# Designing a minibinder for a DUF1249 protein

How does a small protein settle onto a surface that is partly oily and partly charged? This site on a DUF1249 domain-containing protein from a Gammaproteobacteria bacterium mixes leucines and aromatic rings with acidic side chains and exposed backbone. A binder must cover nonpolar patches without stranding polar groups.

Target sequence: MLALTQVSRQLAPAMLLGNRPLGLGALIDVYERNYAFLWRLFGHALREPGWHVSHSPVNGELHIEVERRSAFTTVLRMTYLFPEEGDSEAEPDLIVNLYDDARVAEVVHWSQRYGTCCEAPGGFADCWRRNCVLGKWLQFLADSHHGPMQARTAGRPPF

Starting binder, 64 residues: DEAEKFKKLAEEIKKSADGKGSSTRAFIARQVLHFFELAKKTKDPEEAKEQLKELKKAFSKYLQ

A model of the two together, with the target as the first chain:
């Protein structure tokens, strides 16, 4: 099954090719679409701070830590574990800020073990790439038939 | 000129949002200031002008 790194490699050339025609308006649209997509997929879990996990019968496990940073900002720390890896990773694959009053989502960190190209803020191409990758990653999750998000016992992540 | 007024507005919004972590206004102000600085690095005057126009268009609904 596709790892986050494999998805990132497949998307990078297309994202670079689209920089000029799409403009800043398209980036704002990506921020808004990712927010809506996250709520469509995980709205139940996003209302509850703490760790959540969902299992896919055809792929692996999705782990999300939800942190209320402020009244209008929520931070998601997301990790995907494929069964064949077996090895635990200590850091999340993605860190996403949700700005609830603007209804936008911004990718602020991508794991370096998967070839992370930048931290936020970055240049337009970097912003475009990492946020479009989130959209593709969410589509992968939607296609993976994940079961309901289930809260985990308090404490540190299992990995 | 017009870009500088837009930048000053973004800085004012950012100041008003500071102290509590990110808010929509602080996020938008950061984006405007960030891409304004990228436009200043553009050497072609007509391309820089277009980038600043697009920046204003893209974020104007959040800065009013």
């Amino acid at each position: 099954m596709l790892a986050l790194t494999q998805v990132s490699r497949q998307l990078a050339p297309a994202m670079l090719l689209g920089n000029r025609p799409l403009g800043l308006g398209a980036l704002i649209d990506v921020y808004e679409r990712n927010y809506a997509f996250l709520w469509r997929l995980f709205g139940h879990a996003l209302r509850e701070p703490g760790w959540h996990v969902s299992h896919s019968p055809v792929n692996g496990e999705l782990h999300i830590e939800v942190e209320r940073r402020s009244a209008f900002t929520t931070v998601l720390r997301m990790t995907y574990l494929f069964p064949e890896e077996g090895d635990s990773e200590a850091e999340p694959d993605l860190i996403v800020n949700l700005y609830d009053d603007a209804r936008v989502a911004e990718v602020v960190h991508w794991s370096q073990r998967y070839g992370t190209c930048c931290e936020a803020p970055g240049g337009f191409a970097d912003c475009w790439r990492r946020n479009c990758v989130l959209g593709k990653w969410l589509q992968f999750l939607a296609d993976s038939h994940h079961g309901p998000m289930q809260a985990r016992t308090a404490g540190r992540p299992p990995f | 000129d017009e870009a500088e007024k837009f930048k000053k507005l973004a800085e004012e919004i950012k100041k008003s949002a500071d102290g509590k972590g990110s808010s929509t206004r602080a996020f938008i102000a950061r984006q405007v200031l960030h891409f304004f600085e990228l436009a200043k690095k553009t050497k072609d005057p007509e391309e820089a002008k277009e980038q600043l126009k697009e920046l204003k268009k893209a974020f104007s609904k959040y800065l009013q």

All structures and binding changes here come from computed predictions of each variant, not from measurements. Each round mutates the best design so far, called the current lead. The binder meets the target mainly through its second and third helices. Residues belong to the binder unless marked as the target's.

## Round 1

Phe27 lies against target Tyr31, Tyr99, Val104 and Glu106, Phe35 covers target Leu24, Leu27 and Phe124, and Tyr62 hydrogen-bonds to target Glu32. Does p.Phe27Lys + p.Phe35Thr + p.Tyr62Val affect binding?

It seems to: predicted binding weakens, and the starting design stays. The variant has no reliable placement. Removing three rings probably costs too much buried surface.

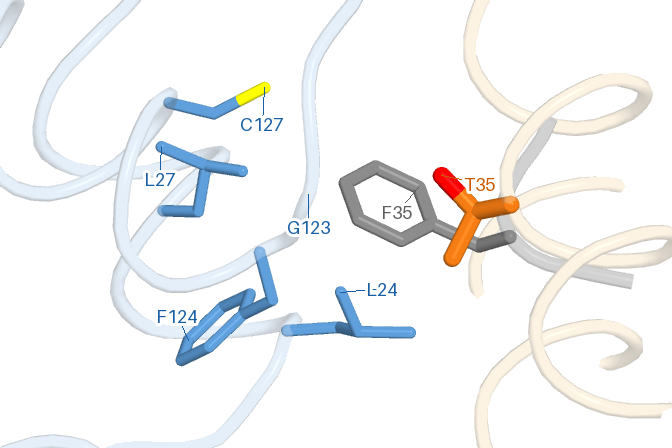
p.Phe35Thr, laid onto the earlier pose near target Leu24, Leu27 and Phe124, with the old side chain gray, the new one orange and target residues blue. In every panel, a dashed line is a polar contact in that particular model; the text counts only contacts that most of the models share.

## Round 2

On helix 2, Thr24 hydrogen-bonds to target Asp101 and Ala102, while His34 meets target Pro121 and Gly122. True or false: would p.Thr24Ser + p.His34Met outperform the current lead?

True, it is predicted to, and it takes over. The binder shifts: Ser24 keeps a bond to target Asp101, Met34 reaches target Phe124 and Cys127, and Leu38 joins it at that phenylalanine. Methionine plausibly suits this nonpolar patch, though either mutation could be responsible.

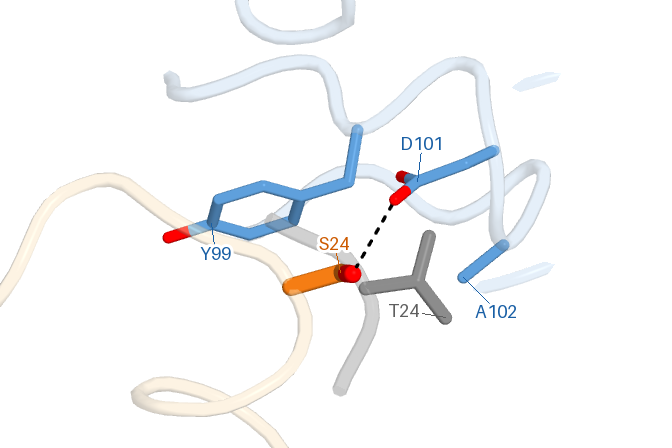
p.Thr24Ser beside target Tyr99, Asp101 and Ala102.

## Round 3

Ser23 only grazes target Thr73 and Tyr99, and Phe35 starts out on the target's Leu24 patch. Does p.Ser23Glu + p.Phe35Ala raise, lower or preserve binding?

It raises predicted binding, and both mutations carry forward. Glu23 hydrogen-bonds to target Ser70 and Thr73 and rests on target Tyr99, while Ala35 hardly reaches the target. The longer reach at 23 may help, and the ring at 35 appears dispensable.

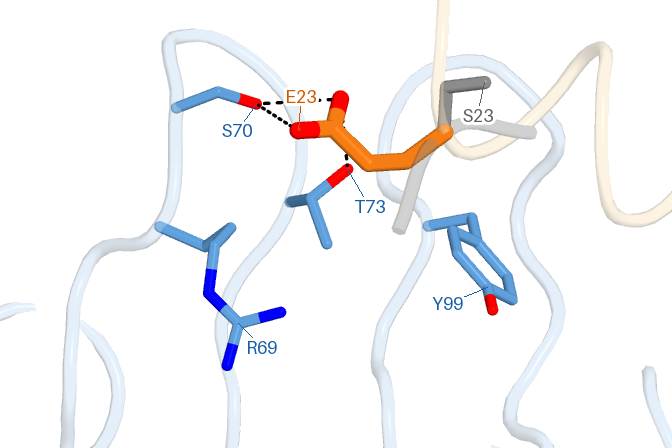
p.Ser23Glu near target Ser70, Thr73 and Tyr99.

## Round 4

Glu23 bonds to target Ser70 and Thr73, Gln31 bonds to target Tyr31, and Ser60 makes no lasting contact. Does p.Glu23Ser + p.Gln31Lys + p.Ser60Ala change binding?

It seems to: modelled binding weakens sharply, so the lead stands. The pose shifts and Lys31 gains a salt bridge to target Glu106, but Ser23 loses both bonds. The new charge pair apparently cannot compensate.

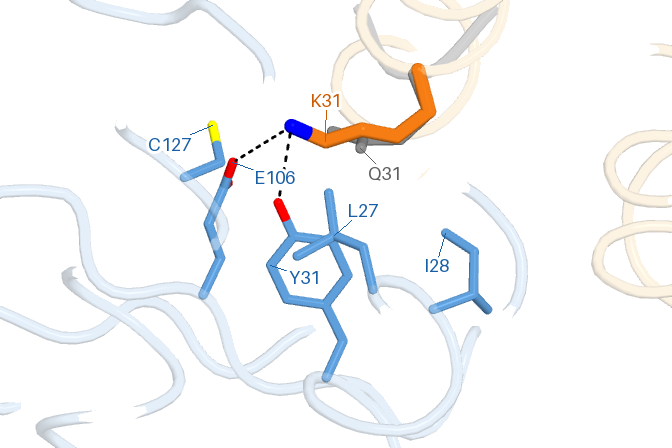
p.Gln31Lys near target Tyr31 and Glu106.

## Round 5

Ala35 skims target Leu24, while Tyr62 touches target Ala102 and bonds to the backbone of target Asp101. Is it true that p.Ala35Val + p.Tyr62Glu would beat the current lead?

No, the two are predicted to roughly tie, and the lead is kept. Val35 settles against target Leu24, and Glu62 keeps the alanine contact but loses the bond. Gains and losses may cancel.

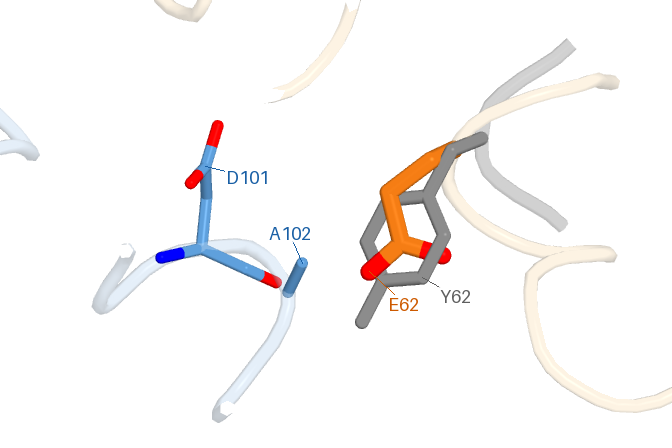
p.Tyr62Glu beside target Asp101 and Ala102.

## Round 6

Met34 covers target Phe124 and Cys127, and Phe59, on helix 3, leans on target Ile28. Does p.Met34Asn + p.Phe59Thr strengthen, weaken or preserve binding?

It weakens predicted binding and is dropped. Asn34 retains only the phenylalanine contact, and Thr59 loses touch. Shorter, more polar side chains probably cover these oily surfaces less well.

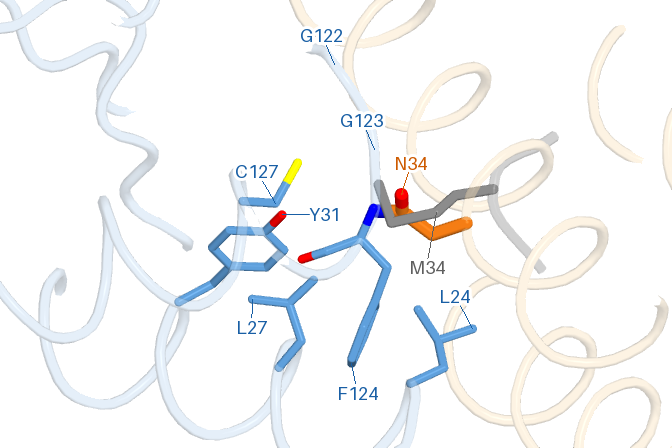
p.Met34Asn near target Phe124 and Cys127.

## Round 7

Gly21, in a loop, brushes target Phe72 and Asp101, and Ser24 bonds to that aspartate. Does p.Gly21Ile + p.Ser24Met make a difference?

It seems to: computed binding falls, and the lead holds. Ile21 finds no steady partner. Met24 touches target Tyr99, Asp101 and Ala102 but forms no hydrogen bond, suggesting that bulk is a poor substitute for a hydroxyl here.

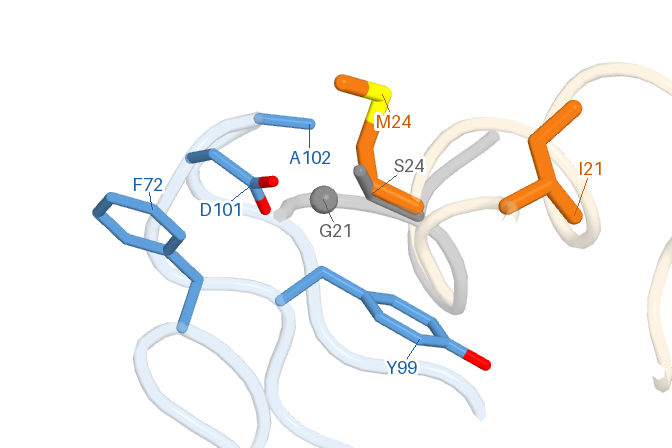
p.Ser24Met + p.Gly21Ile near target Phe72, Tyr99 and Asp101.

## Round 8

Leu38 rests on target Phe124, and Leu55 on target Leu24 and Ile28. True or false: would p.Leu38Asn + p.Leu55Lys outdo the current lead?

False, it is predicted to fall far short and is discarded. Asn38 scarcely reaches the ring, and Lys55 keeps only the leucine contact. Burying an amide or a charge against hydrocarbon is probably costly.

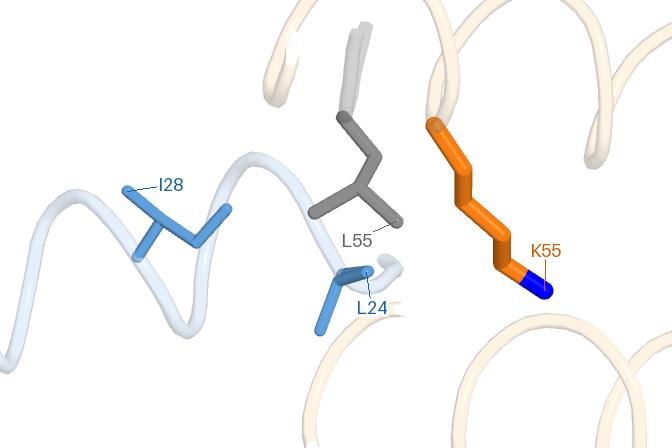
p.Leu55Lys beside target Leu24 and Ile28.

## Round 9

Lys20 lies along target Phe72, Gly21 grazes it, and Glu23 engages target Ser70, Thr73 and Tyr99. Does p.Lys20Ile + p.Gly21Phe + p.Glu23Gln raise, lower or maintain binding?

It lowers predicted binding greatly, leaving the lead unchanged. Ile20 moves to target Ser70, Phe21 has no stable contact, and Gln23 holds only target Thr73. Lost contacts at 23 may matter, as may a loop deprived of its flexible glycine.

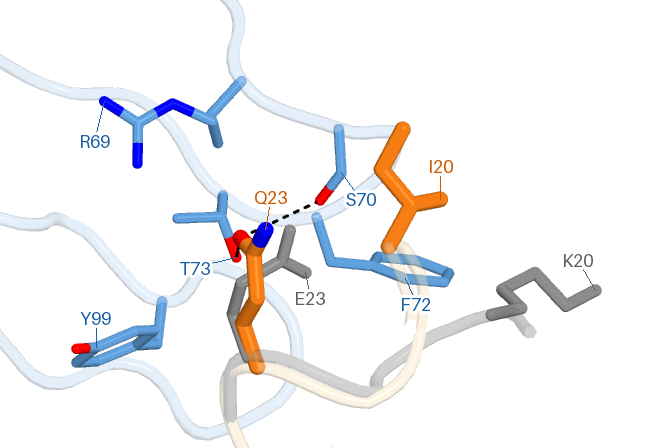
p.Glu23Gln + p.Lys20Ile near target Ser70, Phe72 and Thr73.

## Round 10

Midway along helix 2, Arg30 forms a salt bridge with target Glu106, and Gln31 bonds to target Tyr31. Does p.Arg30Asp + p.Gln31Pro alter binding?

It seems to: predicted binding drops steeply, and the variant is set aside. No dependable pose emerges. Aspartate would likely repel the target's glutamate, and proline may disrupt the helix.

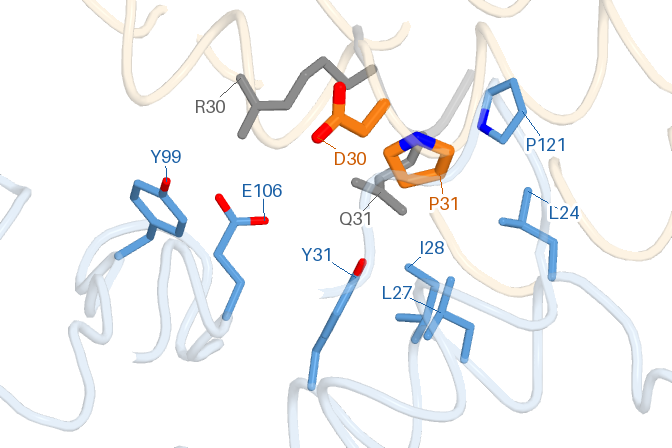
p.Gln31Pro + p.Arg30Asp near target Tyr31 and Glu106.

## Round 11

Glu23 bonds to target Ser70 and Thr73, while Ala58 and Phe59 both meet target Ile28. Would p.Glu23Lys + p.Ala58Leu + p.Phe59Leu outperform the current lead?

No, it is expected to do far worse, so the lead remains. Lys23 makes only glancing contact, and Leu58 keeps the isoleucine while Leu59 loses it. A positive charge may sit badly near target Arg69, though three changes blur the cause.

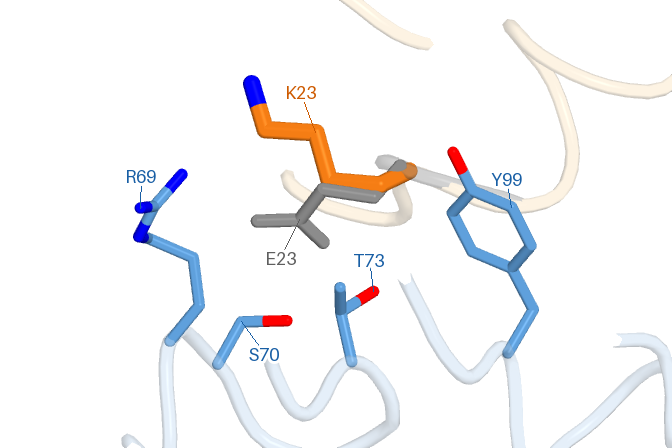
p.Glu23Lys near target Arg69, Ser70, Thr73 and Tyr99.

## Round 12

Glu23 spans target Ser70, Thr73 and Tyr99, Gln31 bonds to target Tyr31, and Leu55 contacts target Leu24 and Ile28. Does p.Glu23Met + p.Gln31Asn + p.Leu55Ile raise, lower or preserve binding?

It raises modelled binding and becomes the current lead. In a shifted pose, Met23 lies across target Thr73 and Tyr99 without hydrogen bonds, Asn31 keeps its bond, and Ile55 nearly withdraws. Individual contacts do not clearly explain the gain.

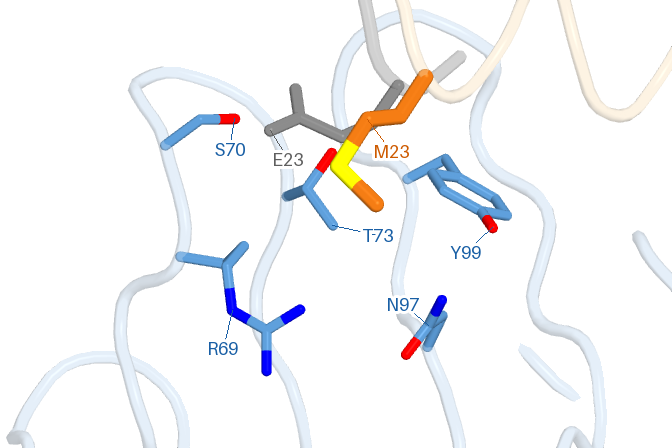
p.Glu23Met near target Thr73 and Tyr99.

## Round 13

Met23 covers target Thr73 and Tyr99, and Ala58 now touches target Leu24. Does p.Met23Glu + p.Ala58Val affect binding?

It doesn't appear to: the prediction is about level, and the lead stays. Glu23 bonds to target Ser70 and still contacts target Tyr99, while Val58 adds target Ile28. Position 23 seems to accept either long side chain.

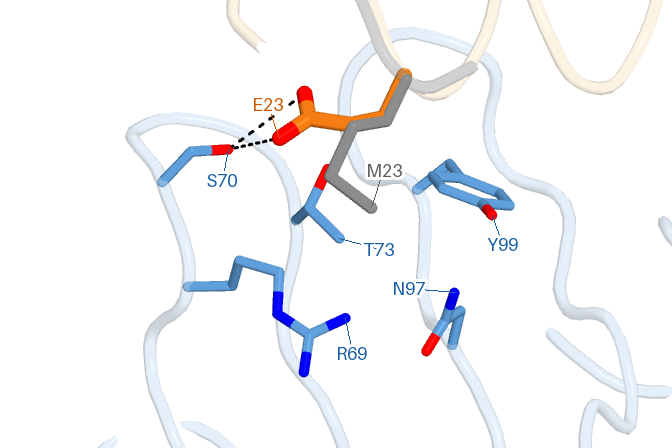
p.Met23Glu near target Ser70 and Tyr99.

## Round 14

Val32 brushes target Leu24. Tyr62 now nestles among target Ile28, Ala102 and Val104 and bonds to target Glu32. True or false: would p.Val32His + p.Tyr62Glu beat the current lead?

False, it is predicted to trail badly and is not kept. The binder shifts, His32 meets target Leu24, Glu62 disengages, and Glu54 loses its bonds to the target backbone. Glutamate at 62 was tolerated in round 5, so either tyrosine matters more in this pose or histidine is disruptive.

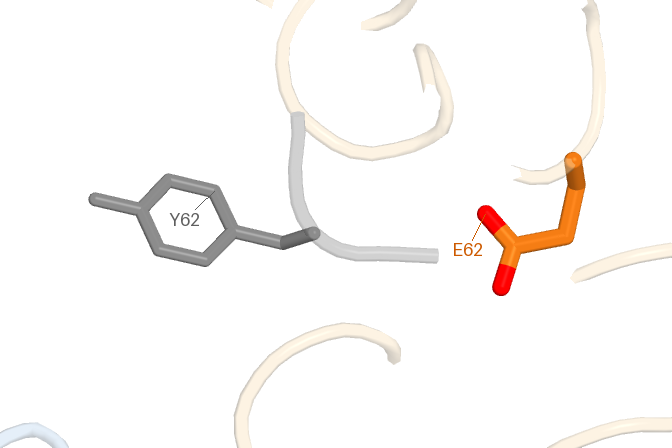
p.Tyr62Glu, with the old binder laid onto the new pose and no target residue close enough to draw.

## Round 15

On helix 3, Glu54 bonds to the backbone of target Leu24 and Gly25, and Lys61 pairs with target Glu32. Does p.Glu54Arg + p.Lys61Arg increase, decrease or preserve binding?

It decreases predicted binding heavily, and the lead stands. Neither arginine holds a contact. Glutamate can accept hydrogen bonds from backbone NH groups, a job arginine probably cannot take over.

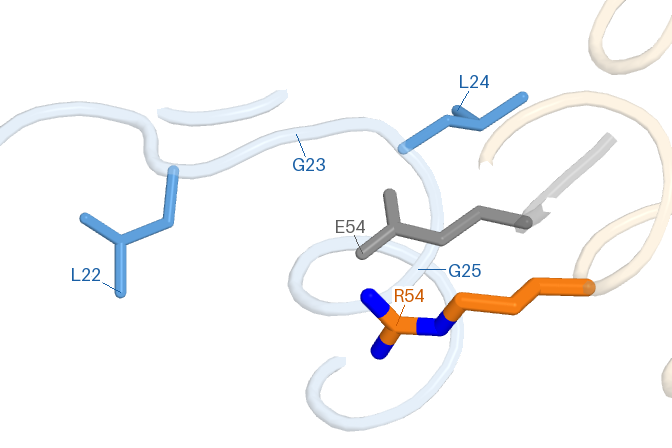
p.Glu54Arg near target Gly23, Leu24 and Gly25.

## Round 16

Phe27 sits among target Tyr31, Tyr99, Val104 and Glu106, Glu54 grips the target backbone, and Tyr62 bonds to target Glu32. Does p.Phe27Ala + p.Glu54Val + p.Tyr62Phe change binding?

It seems to: computed binding is much weaker, and the variant is abandoned. Its placement is too uncertain to read contacts from. Losing a central ring and two hydrogen-bonding groups plausibly removes several anchors together.

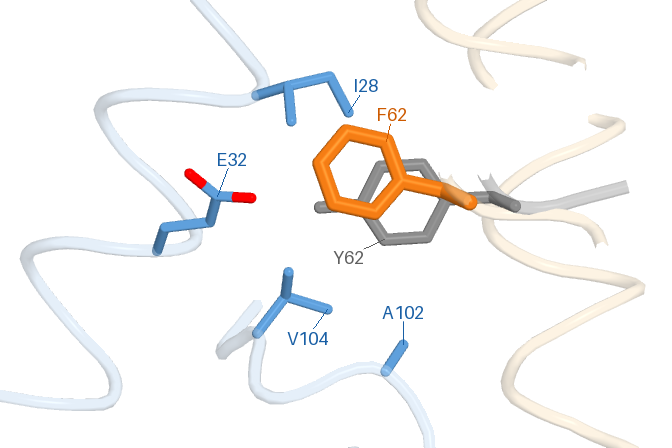
p.Tyr62Phe near target Ile28, Glu32, Ala102 and Val104.

## Round 17

Lys5, on helix 1, has no steady target contact, and Leu38 rests on target Phe124. Would p.Lys5Arg + p.Leu38Met outperform the current lead?

Yes, it is predicted to, and both mutations are kept. Arg5 stays off the interface, Met38 remains on the ring, and Arg30 loses its salt bridge to target Glu106. Flexible methionine may fit better, but the contacts leave the gain unexplained.

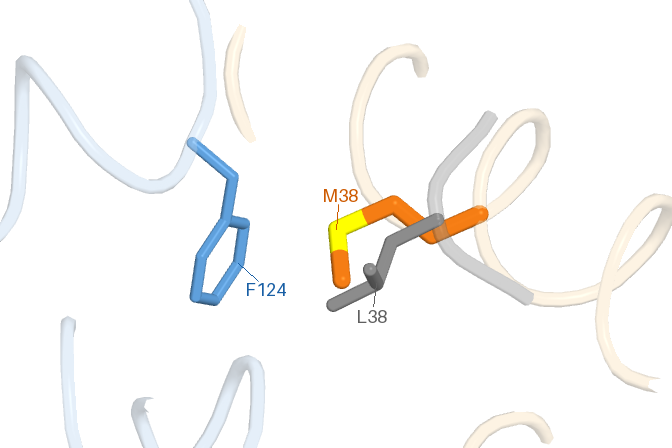
p.Leu38Met beside target Phe124.

## What this target wants

The round 17 design is the best overall, with a confidently modelled interface and predicted binding far better than the start's. It carries p.Lys5Arg + p.Ser23Met + p.Thr24Ser + p.Gln31Asn + p.His34Met + p.Phe35Ala + p.Leu38Met + p.Leu55Ile.

Final sequence: DEAERFKKLAEEIKKSADGKGSMSRAFIARNVLMAFEMAKKTKDPEEAKEQLKEIKKAFSKYLQ

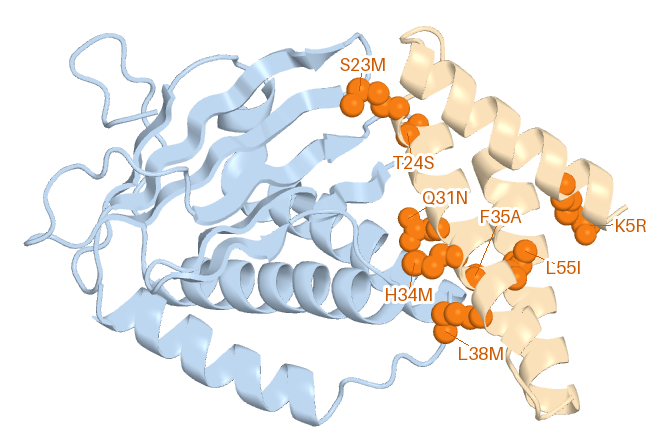
The final complex, with the target pale blue, the binder pale orange and side chains that differ from the start as orange spheres.

Because mutations always came in groups, each preference is an inference. On helix 2, the predictions favor an aromatic ring at 27, between the target's tyrosines, and nonpolar side chains such as methionine at 34 and 38, over target Phe124. They favor methionine or glutamate at 23 to reach target Tyr99, serine at 24 to bond with target Asp101, and a neutral amide at 31 for target Tyr31. A small residue suffices at 35.

On helix 3, they favor glutamate at 54 for the backbone of target Leu24 and Gly25, a nonpolar residue at 55, and, in the final pose, Lys61 and Tyr62 facing target Glu32.

The predictions argue against removing Phe27, putting polar groups on the oily patches, and adding bulk at 21 or 24. They also disfavor positive charge at 23 or 54, aspartate at 30 and proline within helix 2.